# Side-chain swaps in a minibinder against an archaeal fibronectin type-III domain protein

The target was a fibronectin type-III domain-containing protein from Candidatus Woesearchaeota, possibly just one domain of it. The site spanned strands and loops, including the N-terminal stretch, and a helix near the C-terminus. It mixed exposed hydrophobic side chains with several arginines and lysines.

Target sequence: MRQLRLLPARVVAYPDMVALQLSWLDGLGKGYVSNYQVHAGHSPESMRPVVADWKHNRIRLPVGQFLDGHQYYFSIWSEHPDGDGITVSNTIAKRVHHSPETSLEKIQEKRNKLFGQNDLF

Starting sequence of the 90-residue helical binder: SKIYNYQELVDMLYEVNDRWEGKSGKEKKKIFKKYPKLLKRFYKKVSKVVDEMQELEKDPNDKEKRKEVGKDIKELFKILKKMIKVLKEN

The predicted pose of the binder on its target:
């Protein structure tokens, strides 16, 4: 079973920007580091790479690159290190509003409730 | 038992995923050795719920699908709570 799973997107107010946050699960017990591409488009069939050579399992995309209130589709491509091909995640849909759904402060408050005060690091 | 909404699920899922992905590869291997069933259930149930929520958005009036998704969301919350305890300990 392929374990590359793109999570639902959310729009977050950070201190320096408002961004669409994407995050994904990859590789239960895998022993390699993936090279990721982020694909985005107005339809599942028209997605194109908008970020390449990404090494992390999460990304912030400033909302200004999306039309306010328009629906976009996203998927993650994971490039295998030995030229062994590409694994493609599920595709998600998100209607991207420039107004944030949450904030970094609210996220940190919820994190503290779940993990306790010492999780601030 | 508590009734969880979709927003609360997404927030908890991000917090658990952020903490899991913040572990080193060595730490992840150690946790997987100790809790292989929990981690397999986590990946499987997350995948199932994400797919179900996307399918429900295409036909939101499907009452049987809504019931099934609701059951799976409740189970995912239980798994996430267990993941939190494991991630705090390790």

Every structure and binding effect described here came from computation, and none from experiment.

At the start, the binder's first helix laid Y14 across target L7, R10, Q21 and S23, while its D11, E15 and D18 paired with basic target residues. The third helix faced target R5, L25 and I92, and the fourth touched target L114 and F115. Each design was built on the best one so far, the baseline, and compared with it. Swapped positions always belong to the binder.

## D18->Y + F32->Y

D18->Y + F32->Y underperformed the baseline in silico. In the first helix, D18 had formed salt bridges with target R58 and R111, whereas tyrosine merely lay against them. In the second helix, Y32 kept the contact with target L28 and added a hydrogen bond to the backbone of target G27. That bond probably could not repay the lost charge pairing, and neither swap was kept.

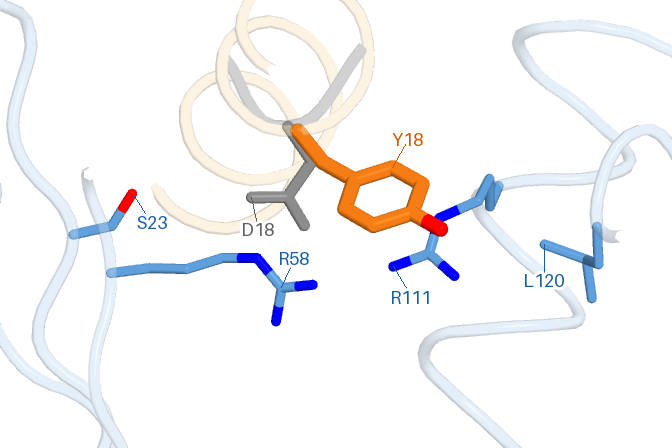
D18->Y beside target S23, R58 and R111, with the old side chain gray, the new one orange and target residues blue. Throughout, dashed lines are the polar contacts of just the one model drawn; the text goes by what most predictions agree on, which may be fewer bonds.

## E21->D + L39->S

Predicted affinity fell sharply with E21->D + L39->S. Binder E21 had rested against target N57. In a shifted pose, aspartate added hydrogen bonds to target H56 and the N57 backbone, and a salt bridge to target R58. Position 39, in the third helix, only grazed target L28 either way, so serine may instead have weakened the binder's own hydrophobic packing.

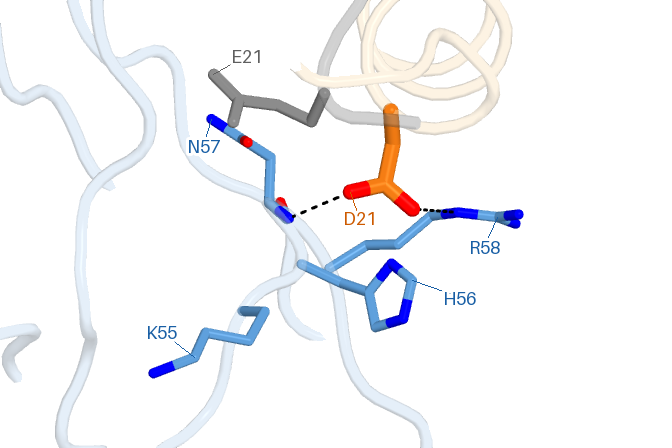
E21->D near target H56, N57 and R58, with the old binder laid onto the new pose.

## F32->M + M53->I

F32->M + M53->I was computed to be strongly unfavorable. Methionine at 32 still touched target L28 and also reached target G29, while isoleucine at 53 gave up a faint contact with target P8. Binder S47 lost its packing against target R5. These modest changes did not explain so large a drop.

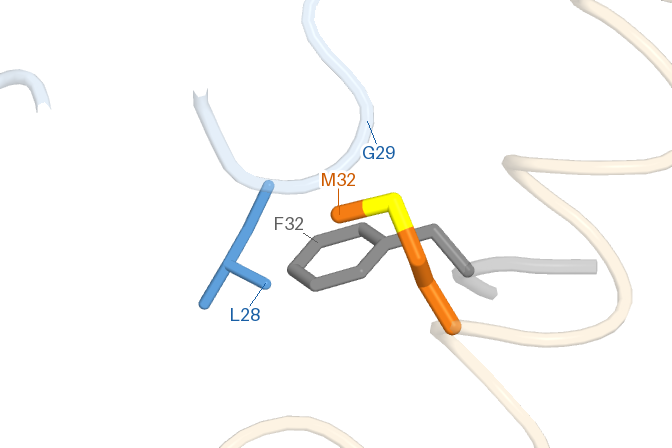
F32->M next to target L28 and G29.

## Y14->W + Q54->M

The predicted effect of Y14->W + Q54->M was strongly negative, and the binder could not be placed reliably. Besides its broad packing, Y14 had hydrogen-bonded to the backbone of target P8 and Q21. Tryptophan is bulkier and lacks the hydroxyl, so it may not have fitted there. Methionine also could not make the hydrogen bond from binder Q54 to the backbone of target T91.

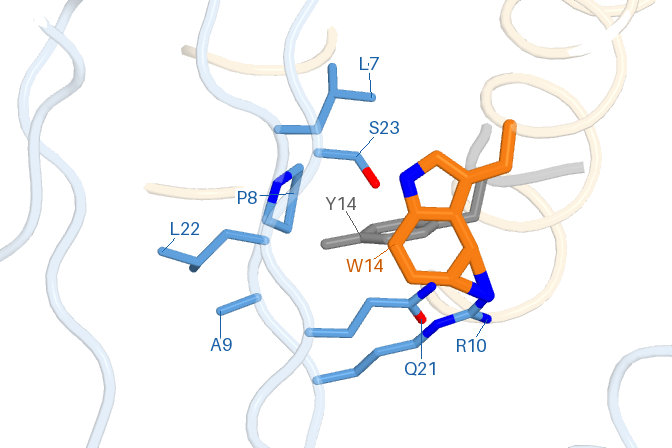
Y14->W among target L7, P8, R10, Q21 and S23.

## L13->F + F32->E

L13->F + F32->E was predicted to impair binding severely, leaving no trustworthy model of the complex. Binder L13 had leaned on target L7, and binder F32 on target L28. A ring at 13 could have crowded the first contact, and a carboxylate at 32 is a poor partner for leucine. Either might have been responsible.

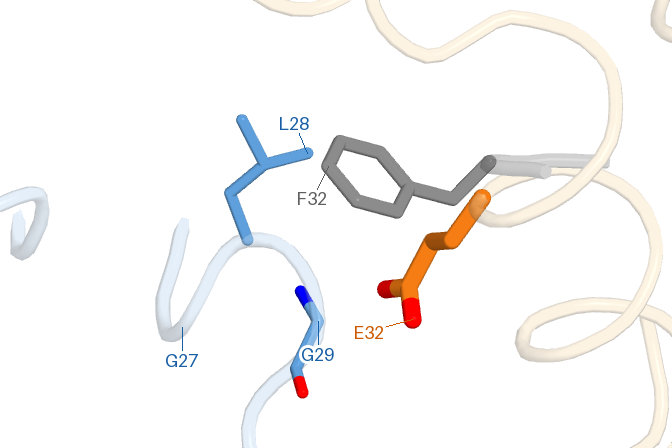
F32->E near target G27, L28 and G29, with the variant laid onto the earlier pose.

## D11->G + Y14->K

With D11->G + Y14->K, predicted affinity dropped steeply. The binder adopted a different pose in which neither new residue held a steady contact. Glycine removed the salt bridges from D11 to target R10 and K110, and it tends to destabilize helices. Lysine replaced the ring at 14 with a positive charge, an unlikely match for a site beside target R10.

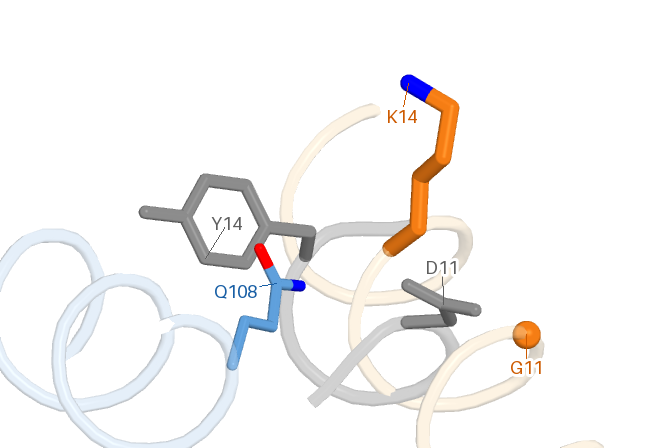
Y14->K + D11->G with target Q108, the old binder laid onto the new pose.

## E15->D + R19->H

E15->D + R19->H left predicted binding essentially unchanged, and the baseline stayed. Both first-helix positions kept their partners: aspartate touched target L114 and paired with target R111, and histidine lay against target F115 as arginine had. This patch apparently tolerated shorter side chains as long as those contacts survived.

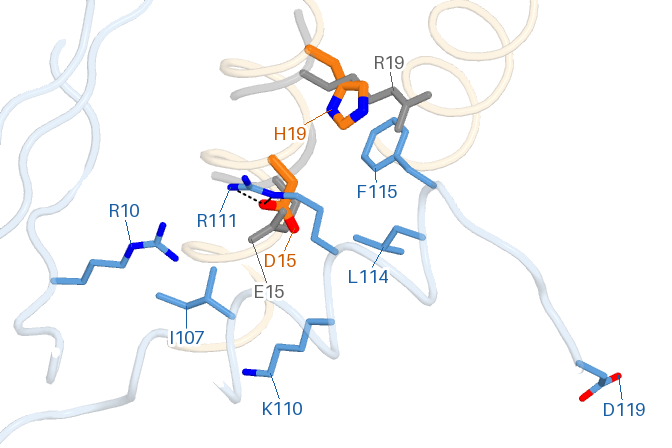
E15->D + R19->H near target R111, L114 and F115.

## V10->E + D51->E

V10->E + D51->E fell far short of the baseline in silico and gave no dependable pose. Binder V10 had made a nonpolar contact with target P8, where a charge would plausibly be costly to bury. Lengthening D51 preserved its charge but might have disturbed its salt bridge with target R5.

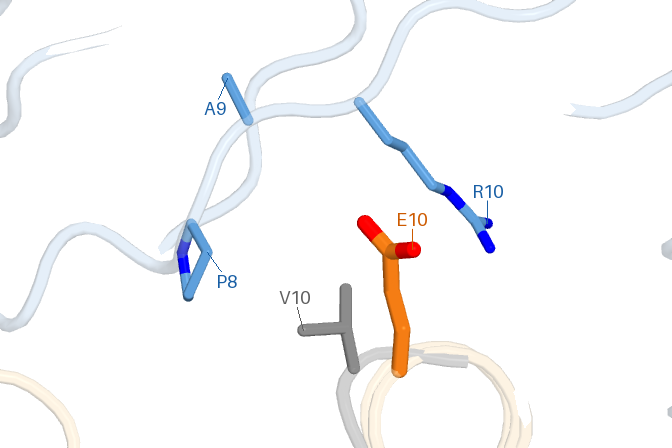
V10->E near target P8, A9 and R10, with the variant laid onto the earlier pose.

## D11->A + Y14->S

D11->A + Y14->S was computed to be highly unfavorable, and the binder's placement became uncertain. Alanine suits a helix but cannot pair with target R10 or K110. Serine has a hydroxyl but lacks the reach and surface of tyrosine. The pair probably stripped away too much of the first helix's grip.

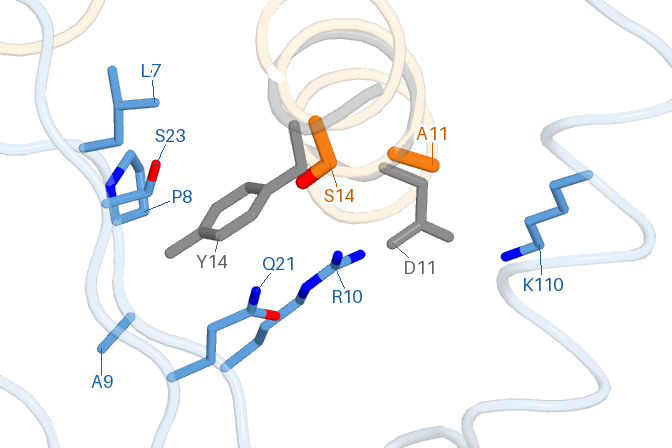
Y14->S + D11->A near target L7, R10, Q21 and K110, with the variant laid onto the earlier pose.

## F32->I + Y43->L

Predicted binding suffered badly with F32->I + Y43->L. Isoleucine retained the contact with target L28. In the third helix, Y43 had spanned target Q3, L25 and L28, but leucine reached only L28. Trading both rings for smaller side chains likely thinned the hydrophobic cover over this target loop.

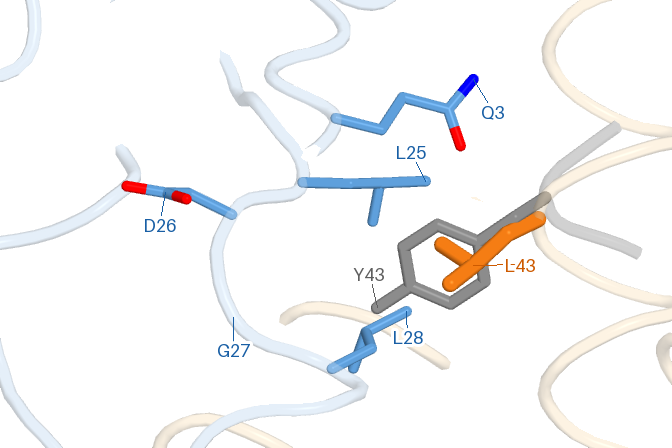
Y43->L beside target Q3, L25 and L28.

## E21->Q + S47->E

E21->Q + S47->E was predicted to improve binding. At 21, glutamine extended the contact from target N57 to target L25 and D26, perhaps because a neutral amide can approach D26 without repulsion. At 47, serine's hydrogen bond to target R5 gave way to salt bridges with target R2 and R5. Both changes made electrostatic sense, though their shares could not be separated. This design became the baseline.

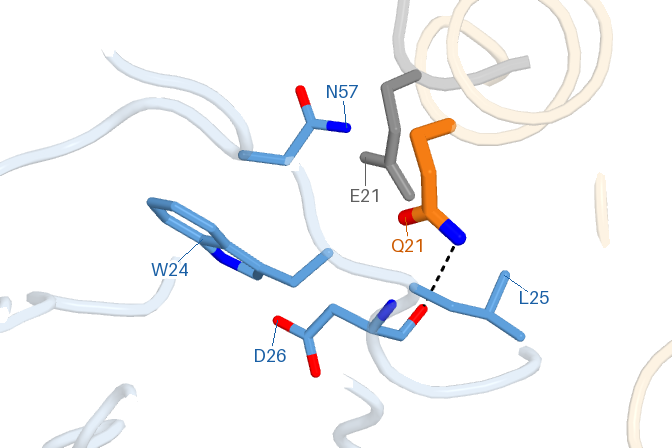
E21->Q alongside target L25, D26 and N57.

## Q7->D + G25->Y

Q7->D + G25->Y underperformed the new baseline by a wide margin in silico. Binder Q7 had only brushed the target, and aspartate formed a salt bridge with target K110, but binder D11 lost its own bridge to that lysine. Tyrosine at 25, where glycine had made no lasting contact, lay along target L28 to G31. Meanwhile binder E15 and R19 lost contact with target L114 and F115, respectively. The new interactions seemed to come at the expense of established ones.

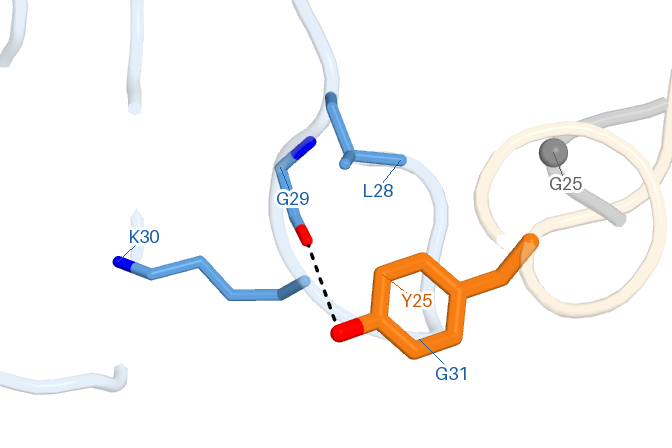
G25->Y against target L28, G29, K30 and G31.

## K40->V + Q54->T

Predicted affinity rose with K40->V + Q54->T, both in the third helix. Valine kept only a trace of lysine's contact with target M1. Threonine still touched target I92 but gave up the hydrogen bond to the backbone of target T91. Elsewhere, binder Y14 and V50 gained contact with target L7, and binder M53 with target P8. The smaller side chains may have let the binder settle closer, and removing a lysine may have suited the basic surface. Both swaps joined the baseline.

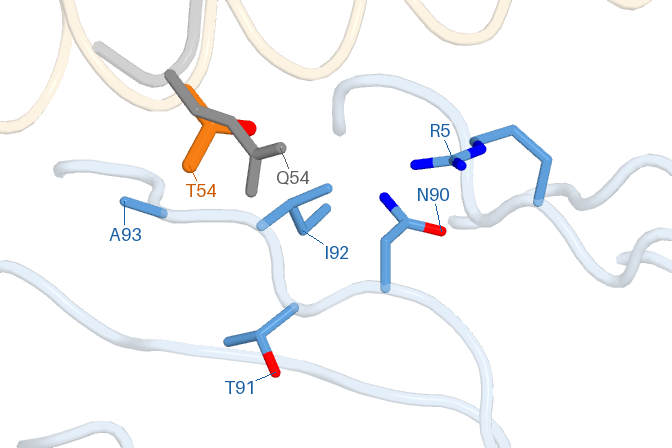
Q54->T near target T91, I92 and A93.

## Q7->E + V46->A

The predicted effect of Q7->E + V46->A was heavily negative. Glutamate at 7 gained a salt bridge to target K110, as aspartate had. Alanine at 46 lost valine's light contacts with target R5, L7 and L25, and may have left a gap in the packing. Once more, an acid at 7 failed to lift the design that carried it.

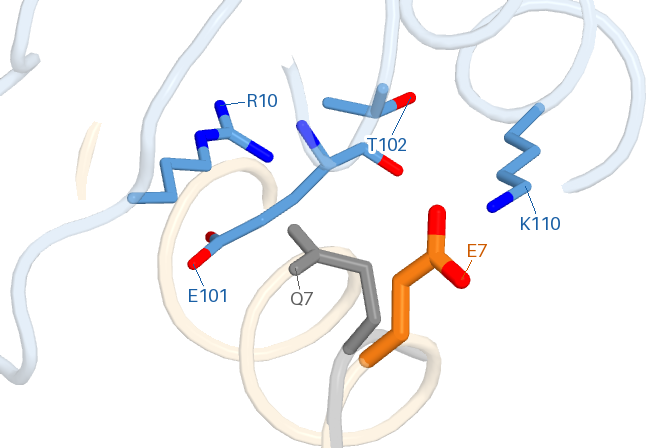
Q7->E near target R10, E101, T102 and K110.

## E47->K + D51->S

E47->K + D51->S was predicted to weaken binding. Both acids, a turn apart on the third helix, had formed salt bridges with target R5. Lysine now put a like charge beside that arginine, and serine made no stable contact. Replacing attraction with repulsion was the likely cost.

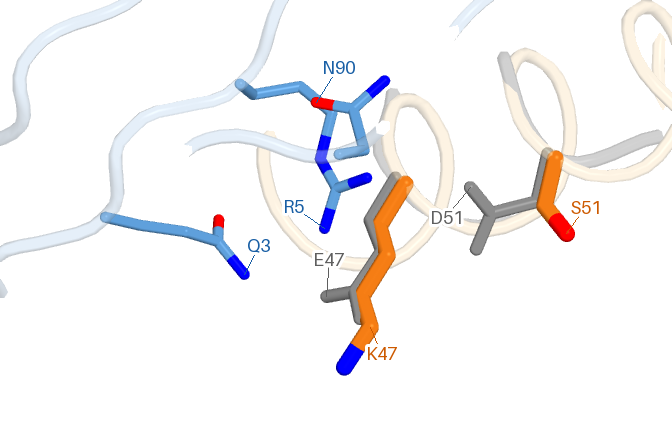
E47->K + D51->S near target Q3, R5 and N90.

## E8->R + D51->S

E8->R + D51->S lowered predicted affinity greatly. Binder E8 had just skimmed target K110, and arginine found no steady partner. Serine at 51 again forfeited the bridge to target R5, and binder Q21 lost its hold on target D26. Both swaps made the binder less negative, which probably suited this basic site poorly.

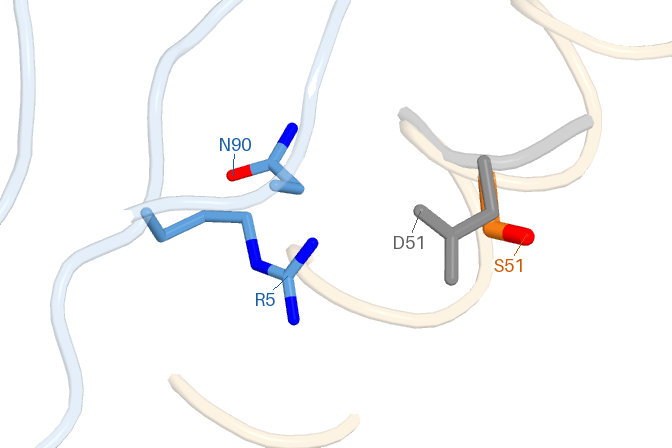
D51->S near target R5 and N90.

## D11->A + E15->P

D11->A + E15->P was computed to be very unfavorable, with no credible docked arrangement. Together the swaps removed the acids that had paired with target R10, K110 and R111. Proline, which lacks a backbone amide hydrogen, may also have bent the first helix right next to binder Y14.

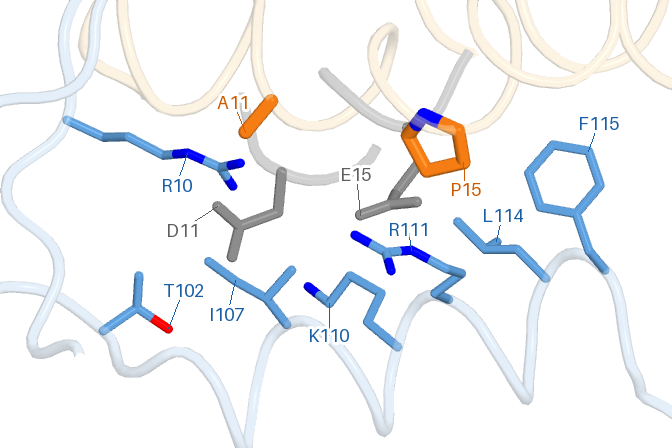
E15->P + D11->A near target R10, K110, R111 and L114, with the variant laid onto the earlier pose.

## E8->M + E47->D

E8->M + E47->D underperformed the baseline in silico. Methionine at 8 had no persistent target contact. Aspartate at 47 kept the bridge to target R5 and added one to target R2, but binder L13 lost target L7, and binder Q21 lost target L25 and D26. The shorter acid may have pulled the interface slightly askew, or the missing charge at 8 may have mattered.

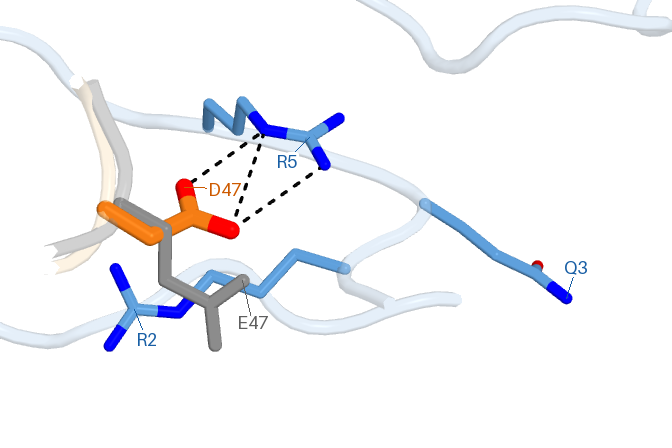
D47 replacing E47 near target R2, Q3 and R5.

## D11->E + E57->P

D11->E + E57->P was predicted to impair binding substantially. Glutamate at 11 kept the bridge to target R10 and touched target I107 and K110, but no longer formed a salt bridge with the lysine. Binder E57 had lain against target A93 and K94 and hydrogen-bonded to the backbone of target R95. Proline lost all of this and may have distorted the third helix.

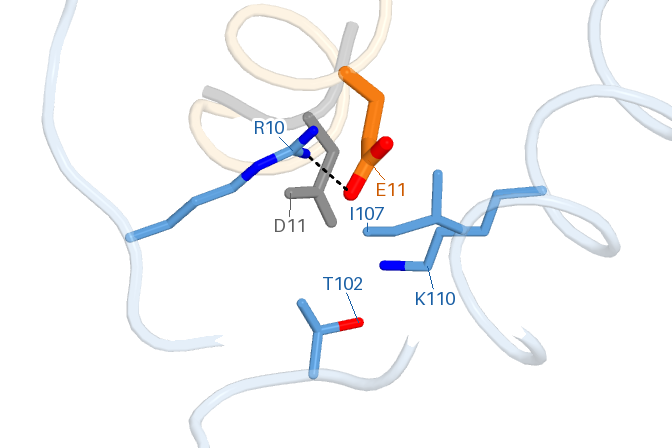
D11->E among target R10, I107 and K110.

## The final design

The best design carried E21->Q + K40->V + S47->E + Q54->T. It far outperformed the starting binder in silico, and its interface was modelled with confidence.

Final sequence: SKIYNYQELVDMLYEVNDRWQGKSGKEKKKIFKKYPKLLVRFYKKVEKVVDEMTELEKDPNDKEKRKEVGKDIKELFKILKKMIKVLKEN

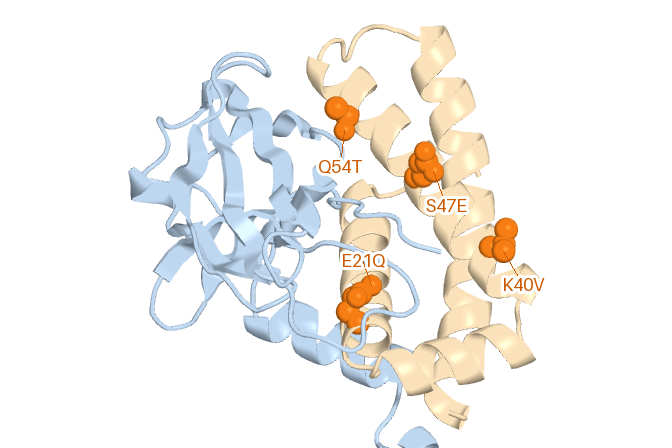
The final complex, with the target pale blue, the binder pale orange and the side chains that differ from the start as orange spheres.

## What this target wants from a binder

Because the swaps came in pairs, the preferences at single positions remain inferences. The predictions favored tyrosine at binder position 14, covering target L7, R10 and Q21 to S23 and hydrogen-bonding to the target backbone. Around it they favored nonpolar packing, with binder V10, L13, V50 and M53 meeting target L7 and P8. Binder F32, F42 and Y43 covered target L25 and L28, while binder M12 and I84 met target L114.

They also favored well-placed acids: binder D11 for target R10 and K110, glutamate or aspartate at 15 for target R111, binder D18 for target R58, and binder E47 and D51 for target R5. Neutral glutamine at 21 beside target D26, and the compact V40 and T54, completed the best design.

The predictions argued against replacing Y14, shrinking the aromatic side chains at 32 and 43, putting charges on nonpolar contacts, removing acids that face basic residues, and placing proline in the contact helices. Extra salt bridges or hydrogen bonds were no guarantee of better predicted binding, particularly when existing contacts were lost along the way.